# Side-chain swaps in a nanobody against prolyl aminopeptidase

Target, prolyl aminopeptidase: MAEVVTRDGVVEYTFVEGDVSLAPLVFVHGGTGSVATWNRFPRLLAARTGRRALLFSRLGNGFSSPLKAPRTSRYVHEEGQERLPELLDLLGVQRPVVVGHSDGGSMALLYASVRPVEAVVALGPHLYCEESTVRGVRAARTSFDAGGAFAKRVALVHANPRLVVQGWSDVWLSPEFGDWSIEGDVEVEAPVLLIQGDQDEYGSLRQLDAAERVLRGPVRREVIEGGGHYQHMAEEPERLVEIIGAFLAEHADSHAAGKAQV

Starting nanobody, numbered sequentially: QVQLVQSGGGLVQAGGSLRLSCAASVRTFSRYDMGWYRQAPGKQRELVADIIVDGTTSYADSGKGRFTISRDNAKNTVYLQMNRLKPEDTAVYYCHAVHVFELFGTAWGQGTQVTVSS

Predicted structure:
């Protein structure tokens, strides 16, 4: 595990080895995620695609520096369009494949709206705040506050588990966030793969409908029958790995590397 | 999404017993840590007992020695046997599931009222 100093704090990260001539994968975790919460999924996808993979924990999550102030209603934009660009510039990552989960999927789409990408893979993304999203966030907050097995497992993957859960849930549960949407802010020409389980407890398939209405380039939609919000954490994620690998093979740019140098 | 359907509960005199049941609508029930929680009016929801996938149990002090959690993976069901009930045990009881691999894949049951009269 390595660290890099950004203007707002220290970010933990790691690279999975791969072919430097291919655009790297960049994994953007969800609201309660970290490097650790991806389980085996990034290594399997990196192996399937031959690509390098960057994993990192956003500030406030995992073992990255804590946030200096509470998250605001703009945090998804701030992460996708300010912090992620800075991080990737510092690490020399250009034109990546961005793989984002949940609000990290939202951040991936926002990043791709302001920076070149080879593709976006959005796993259960949010385009707008939905009643099912609020219910899911409230259920997770209740699970954490109750102090049982869930809270103990969350504490294994974060330096500041209470700040992670409270900071994320305080935003999504606020009345102000009920009108939150990125639909007007997504301007993506790159290929996008949208993946969602039809049993996703944090959002309906209307999230994918919203994404398809605003995306400008090639779009592929994959709905996983019986799948929930956290399919990438599954014990056997091979179907998800194959779906993504096949999509990237179809849309790969053979002369694009993650570091196009002059 | 996991759906949890609870049964049991009701009104009982102090010193009595109740057995709560919670049935899960999943094929992979054996992959879930299960727990029972309770919430009295004006209080936060608190752990009563849990049973993880390897069968290990733990209990909150308030019910230790009186309450027993168990699971039947063939029936996708977790139970809470409550003996020697006290008026202080009066609360809404909730079943909870946590997936061992999908860390944030959690679900709550609908709640069951337990009322213990003096």
């Amino acid at each position: 595990m390595a660290e890099v100093v950004t203007r707002d704090g220290v970010v933990e990260y790691t690279f999975v080895e791969g072919d430097v001539s291919l655009a790297p994968l960049v994994f953007v975790h969800g609201g309660t995620g970290s490097v650790a919460t991806w389980n085996r999924f990034p290594r399997l996808l990196a192996a399937r695609t031959g690509r390098r993979a960057l994993l990192f924990s956003r500030l406030g999550n995992g073992f990255s520096s804590p946030l200096k102030a509470p998250r605001t209603s703009r945090y998804v934009h701030e992460e996708g369009q300010e912090r992620l660009p800075e991080l990737l510039d510092l690490l020399g990552v250009q034109r990546p494949v961005v793989v984002g989960h949940s609000d990290g999927g939202s951040m991936a789409l926002l990043y791709a709206s302001v920076r070149p990408v080879e593709a976006v893979v959005a796993l259960g993304p949010h385009l707008y705040c939905e009643e099912s999203t609020v219910r899911g966030v409230r259920a997770a907050r209740t699970s954490f506050d109750a102090g049982g097995a869930f809270a103990k497992r969350v504490a294994l993957v974060h330096a500041n588990p209470r700040l992670v859960v409270q900071g994320w849930s305080d935003v999504w549960l606020s009345p102000e966030f009920g009108d939150w949407s990125i639909e007007g802010d997504v301007e993506v020409e790159a290929p996008v793969l949208l993946i969602q389980g039809d049993q996703d407890e944090y959002g309906s398939l209307r999230q994918l409908d919203a994404a398809e209405r605003v995306l400008r380039g090639p779009v592929r939609r994959e709905v996983i029958e019986g799948g929930g919000h956290y399919q990438h954490m599954a014990e056997e994620p091979e179907r998800l790995v194959e779906i993504i690998g096949a999509f990237l093979a179809e849309h790969a740019d053979s002369h694009a590397a993650g570091k196009a140098q002059v | 999404q996991v759906q949890l359907v609870q049964s049991g509960g009701g009104l009982v005199q102090a010193g009595g017993s109740l057995r709560l049941s919670c049935a899960a609508s999943v094929r992979t029930f054996s992959r879930y840590d299960m727990g029972w929680y309770r919430q009295a009016p004006g209080k936060q929801r608190e752990l009563v007992a849990d049973i993880i996938v390897d069968g290990t149990t733990s209990y909150a002090d308030s019910g230790k020695g009186r309450f027993t959690i168990s699971r039947d993976n063939a029936k996708n069901t977790v139970y809470l046997q409550m003996n020697r009930l006290k008026p202080e045990d009066t609360a809404v009881y909730y079943c909870h599931a946590v997936h061992v691999f999908e860390l944030f894949g959690t679900a709550w049951g609908q709640g069951t009222q337990v009322t213990v009269s003096s």

All structures and binding changes here are computer predictions, not laboratory measurements.

## V100->L

When V100->L is modeled, the complex is destabilized, so the starting design remains the template, our best design so far. In the binder's CDR3, V100 rests against target R153. With leucine there is no reliable pose to interpret, though the longer side chain may fit poorly.

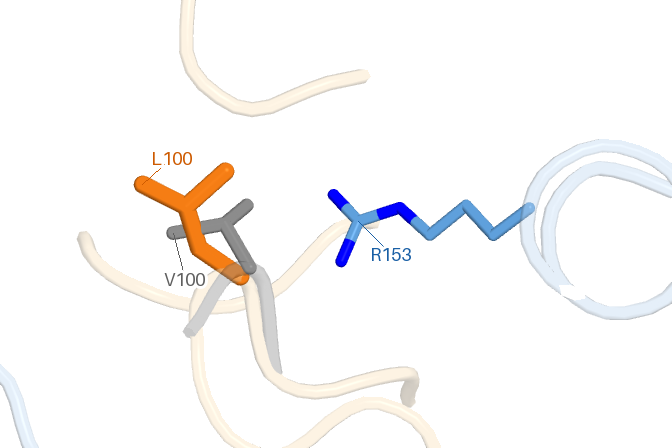
V100->L beside target R153, with the old side chain gray, the new one orange and target residues blue. Each close-up shows one of several predicted models, with close polar atoms joined by dashes; some don't hold up in repeat predictions, and the text doesn't count them.

## L103->H

For this binder, L103->H is predicted to hinder binding and is dropped. This CDR3 leucine lies against target R153 and M233, while histidine keeps only M233. Binder V100 gains a backbone hydrogen bond to R153, but a polar ring is probably a poor substitute for leucine beside arginine's greasy stem.

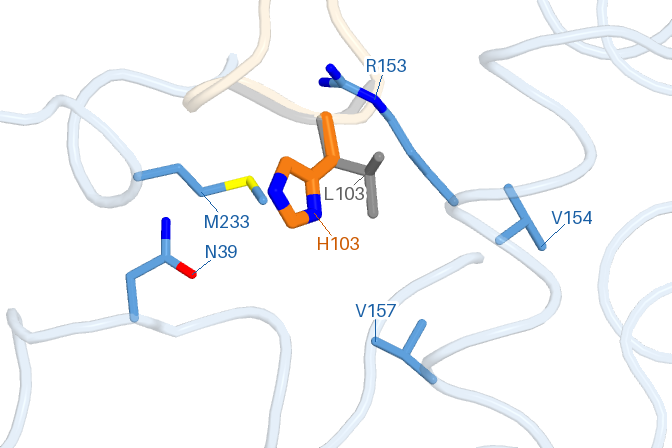
L103->H with target R153, V154 and M233.

## R31->K + F104->V + T106->P

Consider R31->K + F104->V + T106->P, which leaves predicted binding about the same and is not kept. In CDR1, lysine preserves arginine's salt bridge to target E235. In CDR3, F104 touches target T32, T37, F150, V154, Y230 and M233, whereas valine reaches only Y230. Proline at 106 retains target F150 and adds A140 and S143. Either losses and gains cancel, or the phenylalanine contributes less than its reach suggests.

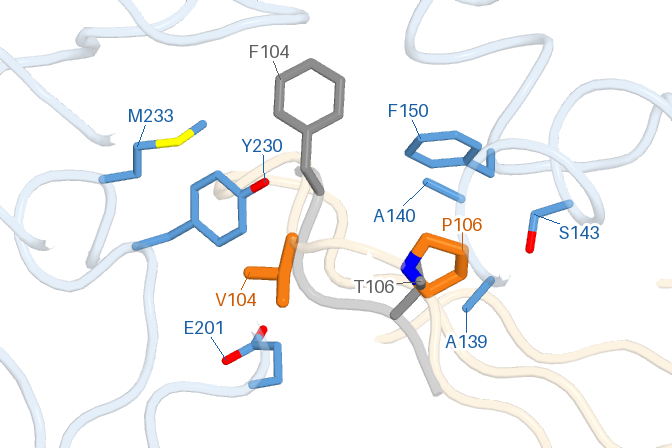
F104->V + T106->P with target A140, S143, F150 and Y230.

## T28->N + F101->L

Placed in the template, T28->N + F101->L shifts predicted binding favorably, and both swaps carry forward. In CDR1, T28 has no stable contact, and asparagine just brushes target E235. In CDR3, leucine repeats phenylalanine's contact with E235 and backbone hydrogen bond to target N39. Elsewhere, binder D50 gains a hydrogen bond to the target's A149 backbone, and binder L103 trades target M233 for V154. These modest changes neither explain the gain clearly nor single out either swap.

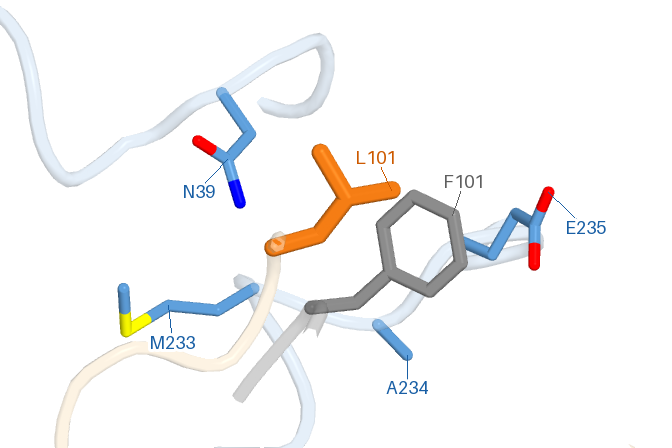
F101->L with target N39 and E235.

## F104->G

The candidate F104->G is a predicted improvement and becomes the template. Phenylalanine presses against target T32, F150, V154 and Y230, while glycine only grazes F150, E201, Y202 and Y230. However, binder V98 now meets target A149, E102 meets Y230, and the V100 backbone bonds to R153, although D50 loses its hydrogen bond. Removing the ring may let CDR3 settle better as a whole.

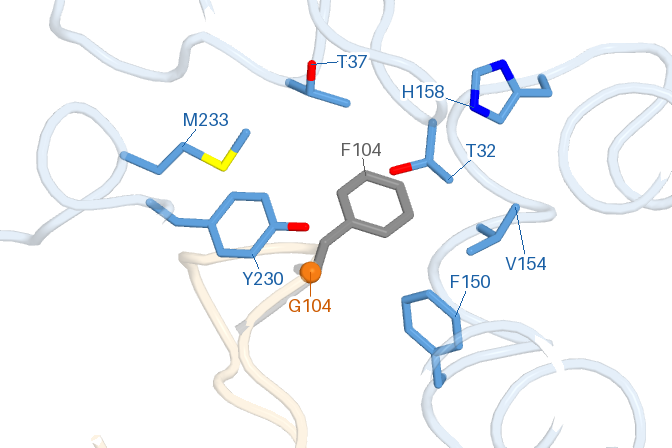
F104->G with target T32, F150, V154 and Y230.

## T106->V

Modeling T106->V stabilizes the complex, and the swap is kept. This CDR3 threonine touches target F150, and valine adds A139 and S143. Replacing a hydroxyl with a methyl barely changes size, so the benefit plausibly comes from a better match to this largely nonpolar helix face.

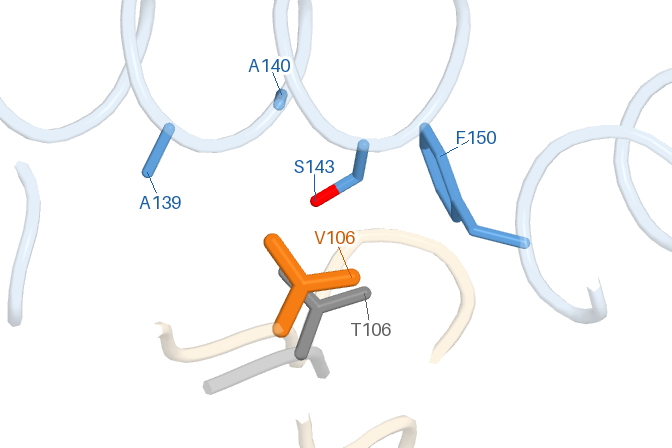
T106->V with target A139, S143 and F150.

## H96->V

For this binder, H96->V is predicted to hinder binding severely and is discarded. At the base of CDR3, histidine hydrogen-bonds to target S143, whereas valine makes no lasting contact. Binder framework residue W108 also loses its bond to S143. New links from binder D50 and S58 to target K152 do not compensate, suggesting that the polar arrangement around S143 matters.

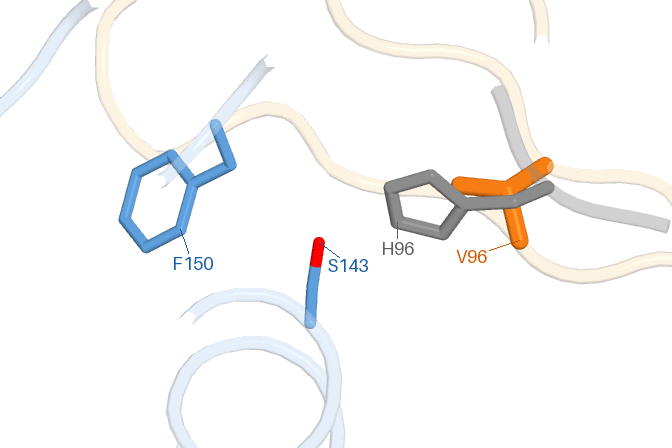
H96->V with target S143 and F150.

## R31->K + G104->M + G105->V

Consider R31->K + G104->M + G105->V, which greatly worsens predicted binding and leaves the template unchanged. Lysine again holds the salt bridge to target E235. Both CDR3 glycines touch the target only lightly. Methionine instead reaches target T32, F150, W168 and Y230 and bonds to Y202 through its backbone, while valine meets E201 and Y230. Binder L101 loses its backbone bond to target N39. The added bulk may strain the loop despite the extra contact, though no swap is isolated.

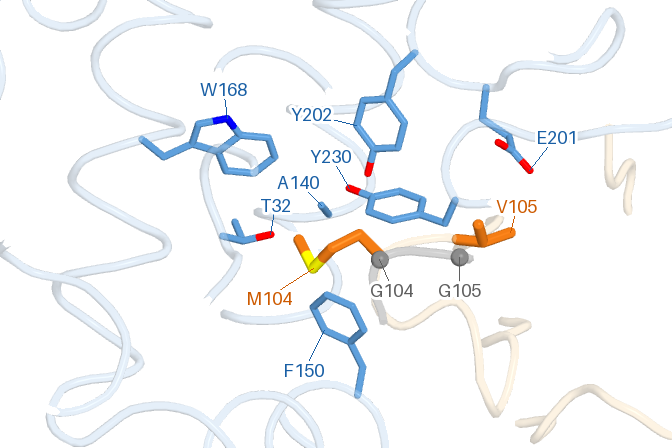
G104->M + G105->V with target F150, W168, E201 and Y230.

## L103->Q + G105->D

In the template, L103->Q + G105->D shifts predicted binding unfavorably and is set aside. Leucine contacts target F150, R153 and V154, while glutamine keeps V154 and adds M233. Aspartate replaces a glycine that skims target Y230, bringing negative charge near target E201. The backbone bonds from binder V100 and L101 disappear, although G104 gains one to target Y202. Charge repulsion and poorer nonpolar packing could both contribute.

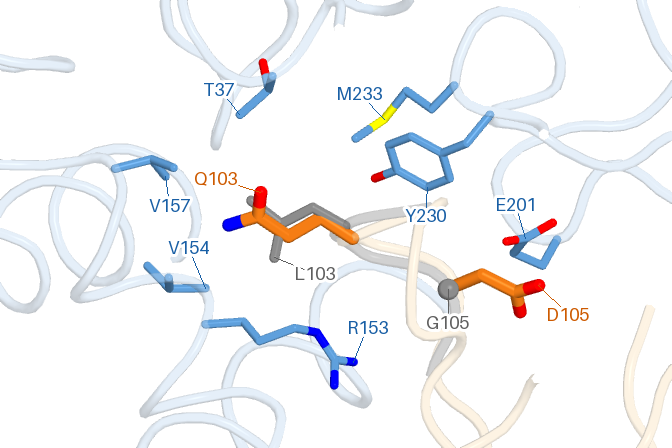
L103->Q + G105->D with target R153, V154 and E201.

## H96->N

The candidate H96->N shows essentially no predicted change, so histidine stays. Asparagine gives up the hydrogen bond and only brushes target S143, while binder G104 gains a backbone bond to target Y202. Histidine's own bond therefore seems dispensable. Since valine fares so much worse, polarity or shape may be what counts here.

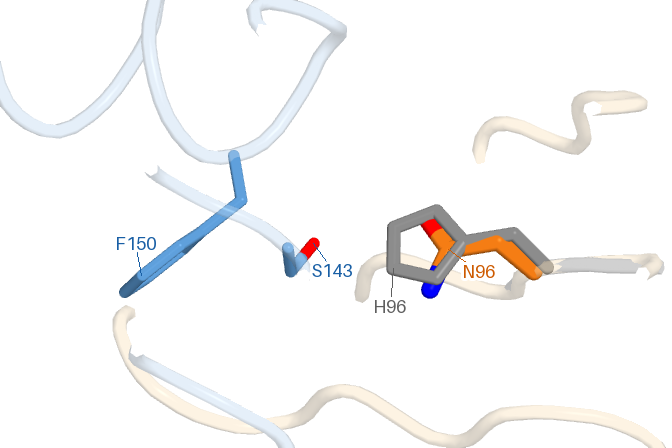
H96->N with target S143 and F150.

## V98->A + E102->Q + G105->N

When V98->A + E102->Q + G105->N is modeled, the complex is stabilized, and all three CDR3 swaps enter the template. Alanine keeps valine's contact with target F150 but releases A149. Glutamine, like glutamate, lies against target Y230 and M233, and its amide, which can donate a hydrogen bond, may explain a new bond to the M233 backbone. Asparagine sits more firmly on Y230 than glycine, without aspartate's charge. Binder D50 also regains its bond to target A149. The credit belongs to the set.

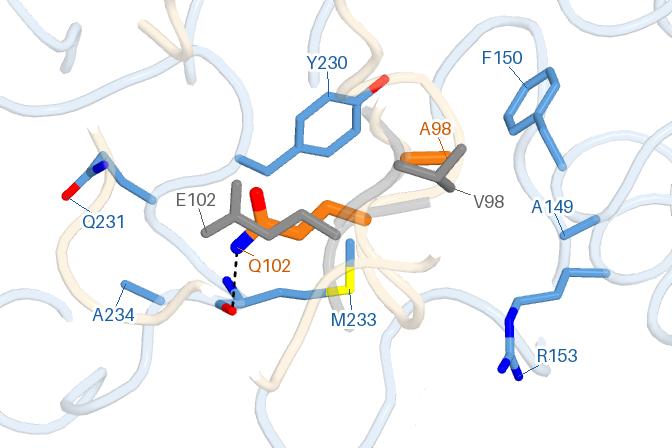
E102->Q + V98->A with target A149, F150, Y230 and M233.

## D50->S

For this binder, D50->S is expected to hinder binding and is not adopted. This CDR2 aspartate hydrogen-bonds to the backbone of target A149, which serine is probably too short to reach. Binder framework residue L47 also loses target G148, suggesting that this edge of the interface loosens.

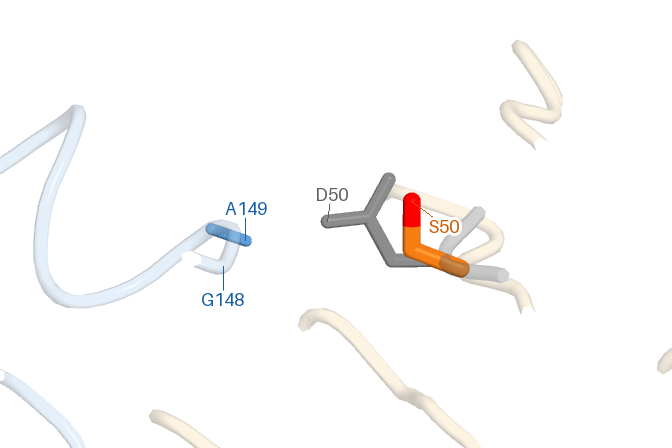
D50->S with target G148 and A149.

## I52->T + V100->T

Consider I52->T + V100->T, which leaves predicted binding roughly alone and is not carried forward. In CDR2, either residue at 52 only skims target A149 and R153. Threonine at 100 rests on R153 as valine does. Given the leucine result, a compact, branched shape may matter more at 100 than polarity.

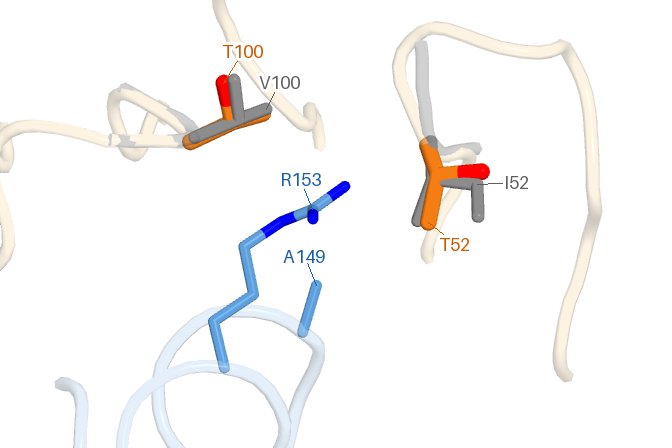
I52->T + V100->T with target A149 and R153.

## N28->Y + A98->Y

In the template, N28->Y + A98->Y shifts predicted binding sharply for the worse and is rejected. Tyrosine at 28 retains target E235 and adds a hydrogen bond to E236. Tyrosine at 98 extends from target F150 to R153, while binder L103 exchanges its backbone bond to target T32 for one to Y230. A large ring at 98 may displace CDR3, but the two swaps cannot be separated.

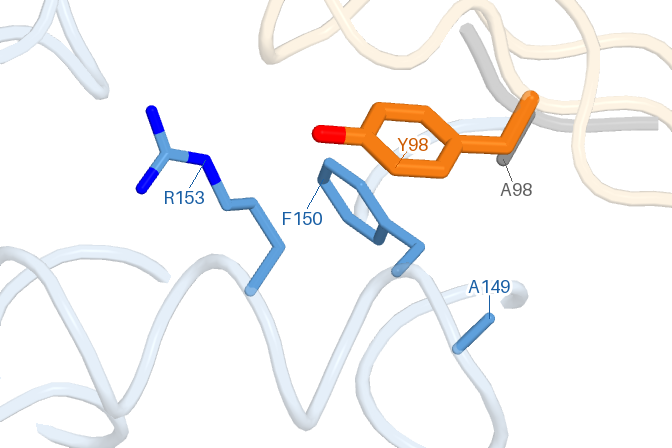
A98->Y with target A149, F150 and R153.

## The final design and what the target favors

The best design carries T28->N + V98->A + F101->L + E102->Q + F104->G + G105->N + T106->V. It is predicted to bind far better than the start, with a confidently modeled interface.

Final sequence: QVQLVQSGGGLVQAGGSLRLSCAASVRNFSRYDMGWYRQAPGKQRELVADIIVDGTTSYADSGKGRFTISRDNAKNTVYLQMNRLKPEDTAVYYCHAAHVLQLGNVAWGQGTQVTVSS

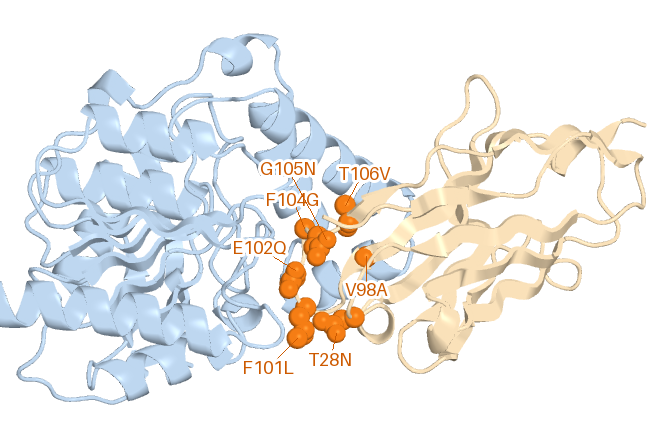
The whole final complex, with the target pale blue, the binder pale orange and side chains that differ from the start as orange spheres.

Along the target surface from A139 to F150, the predictions favor valine at binder position 106, histidine or asparagine at 96, and aspartate at 50, alongside the untested framework W108. Around target R153, they favor leucine at 103 and compact residues at 98 and 100, with binder D33 supplying a salt bridge. A positive residue at 31 pairs with target E235. Near target Y202, Y230 and M233, the preferred CDR3 has glycine at 104 and neutral amides at 102 and 105.

The predictions disfavor valine at 96, serine at 50, leucine at 100 and histidine at 103. With less certainty, because the swaps come in groups, they also argue against glutamine at 103, negative charge at 105, tyrosines at 28 and 98, and bulky nonpolar residues at 104 and 105.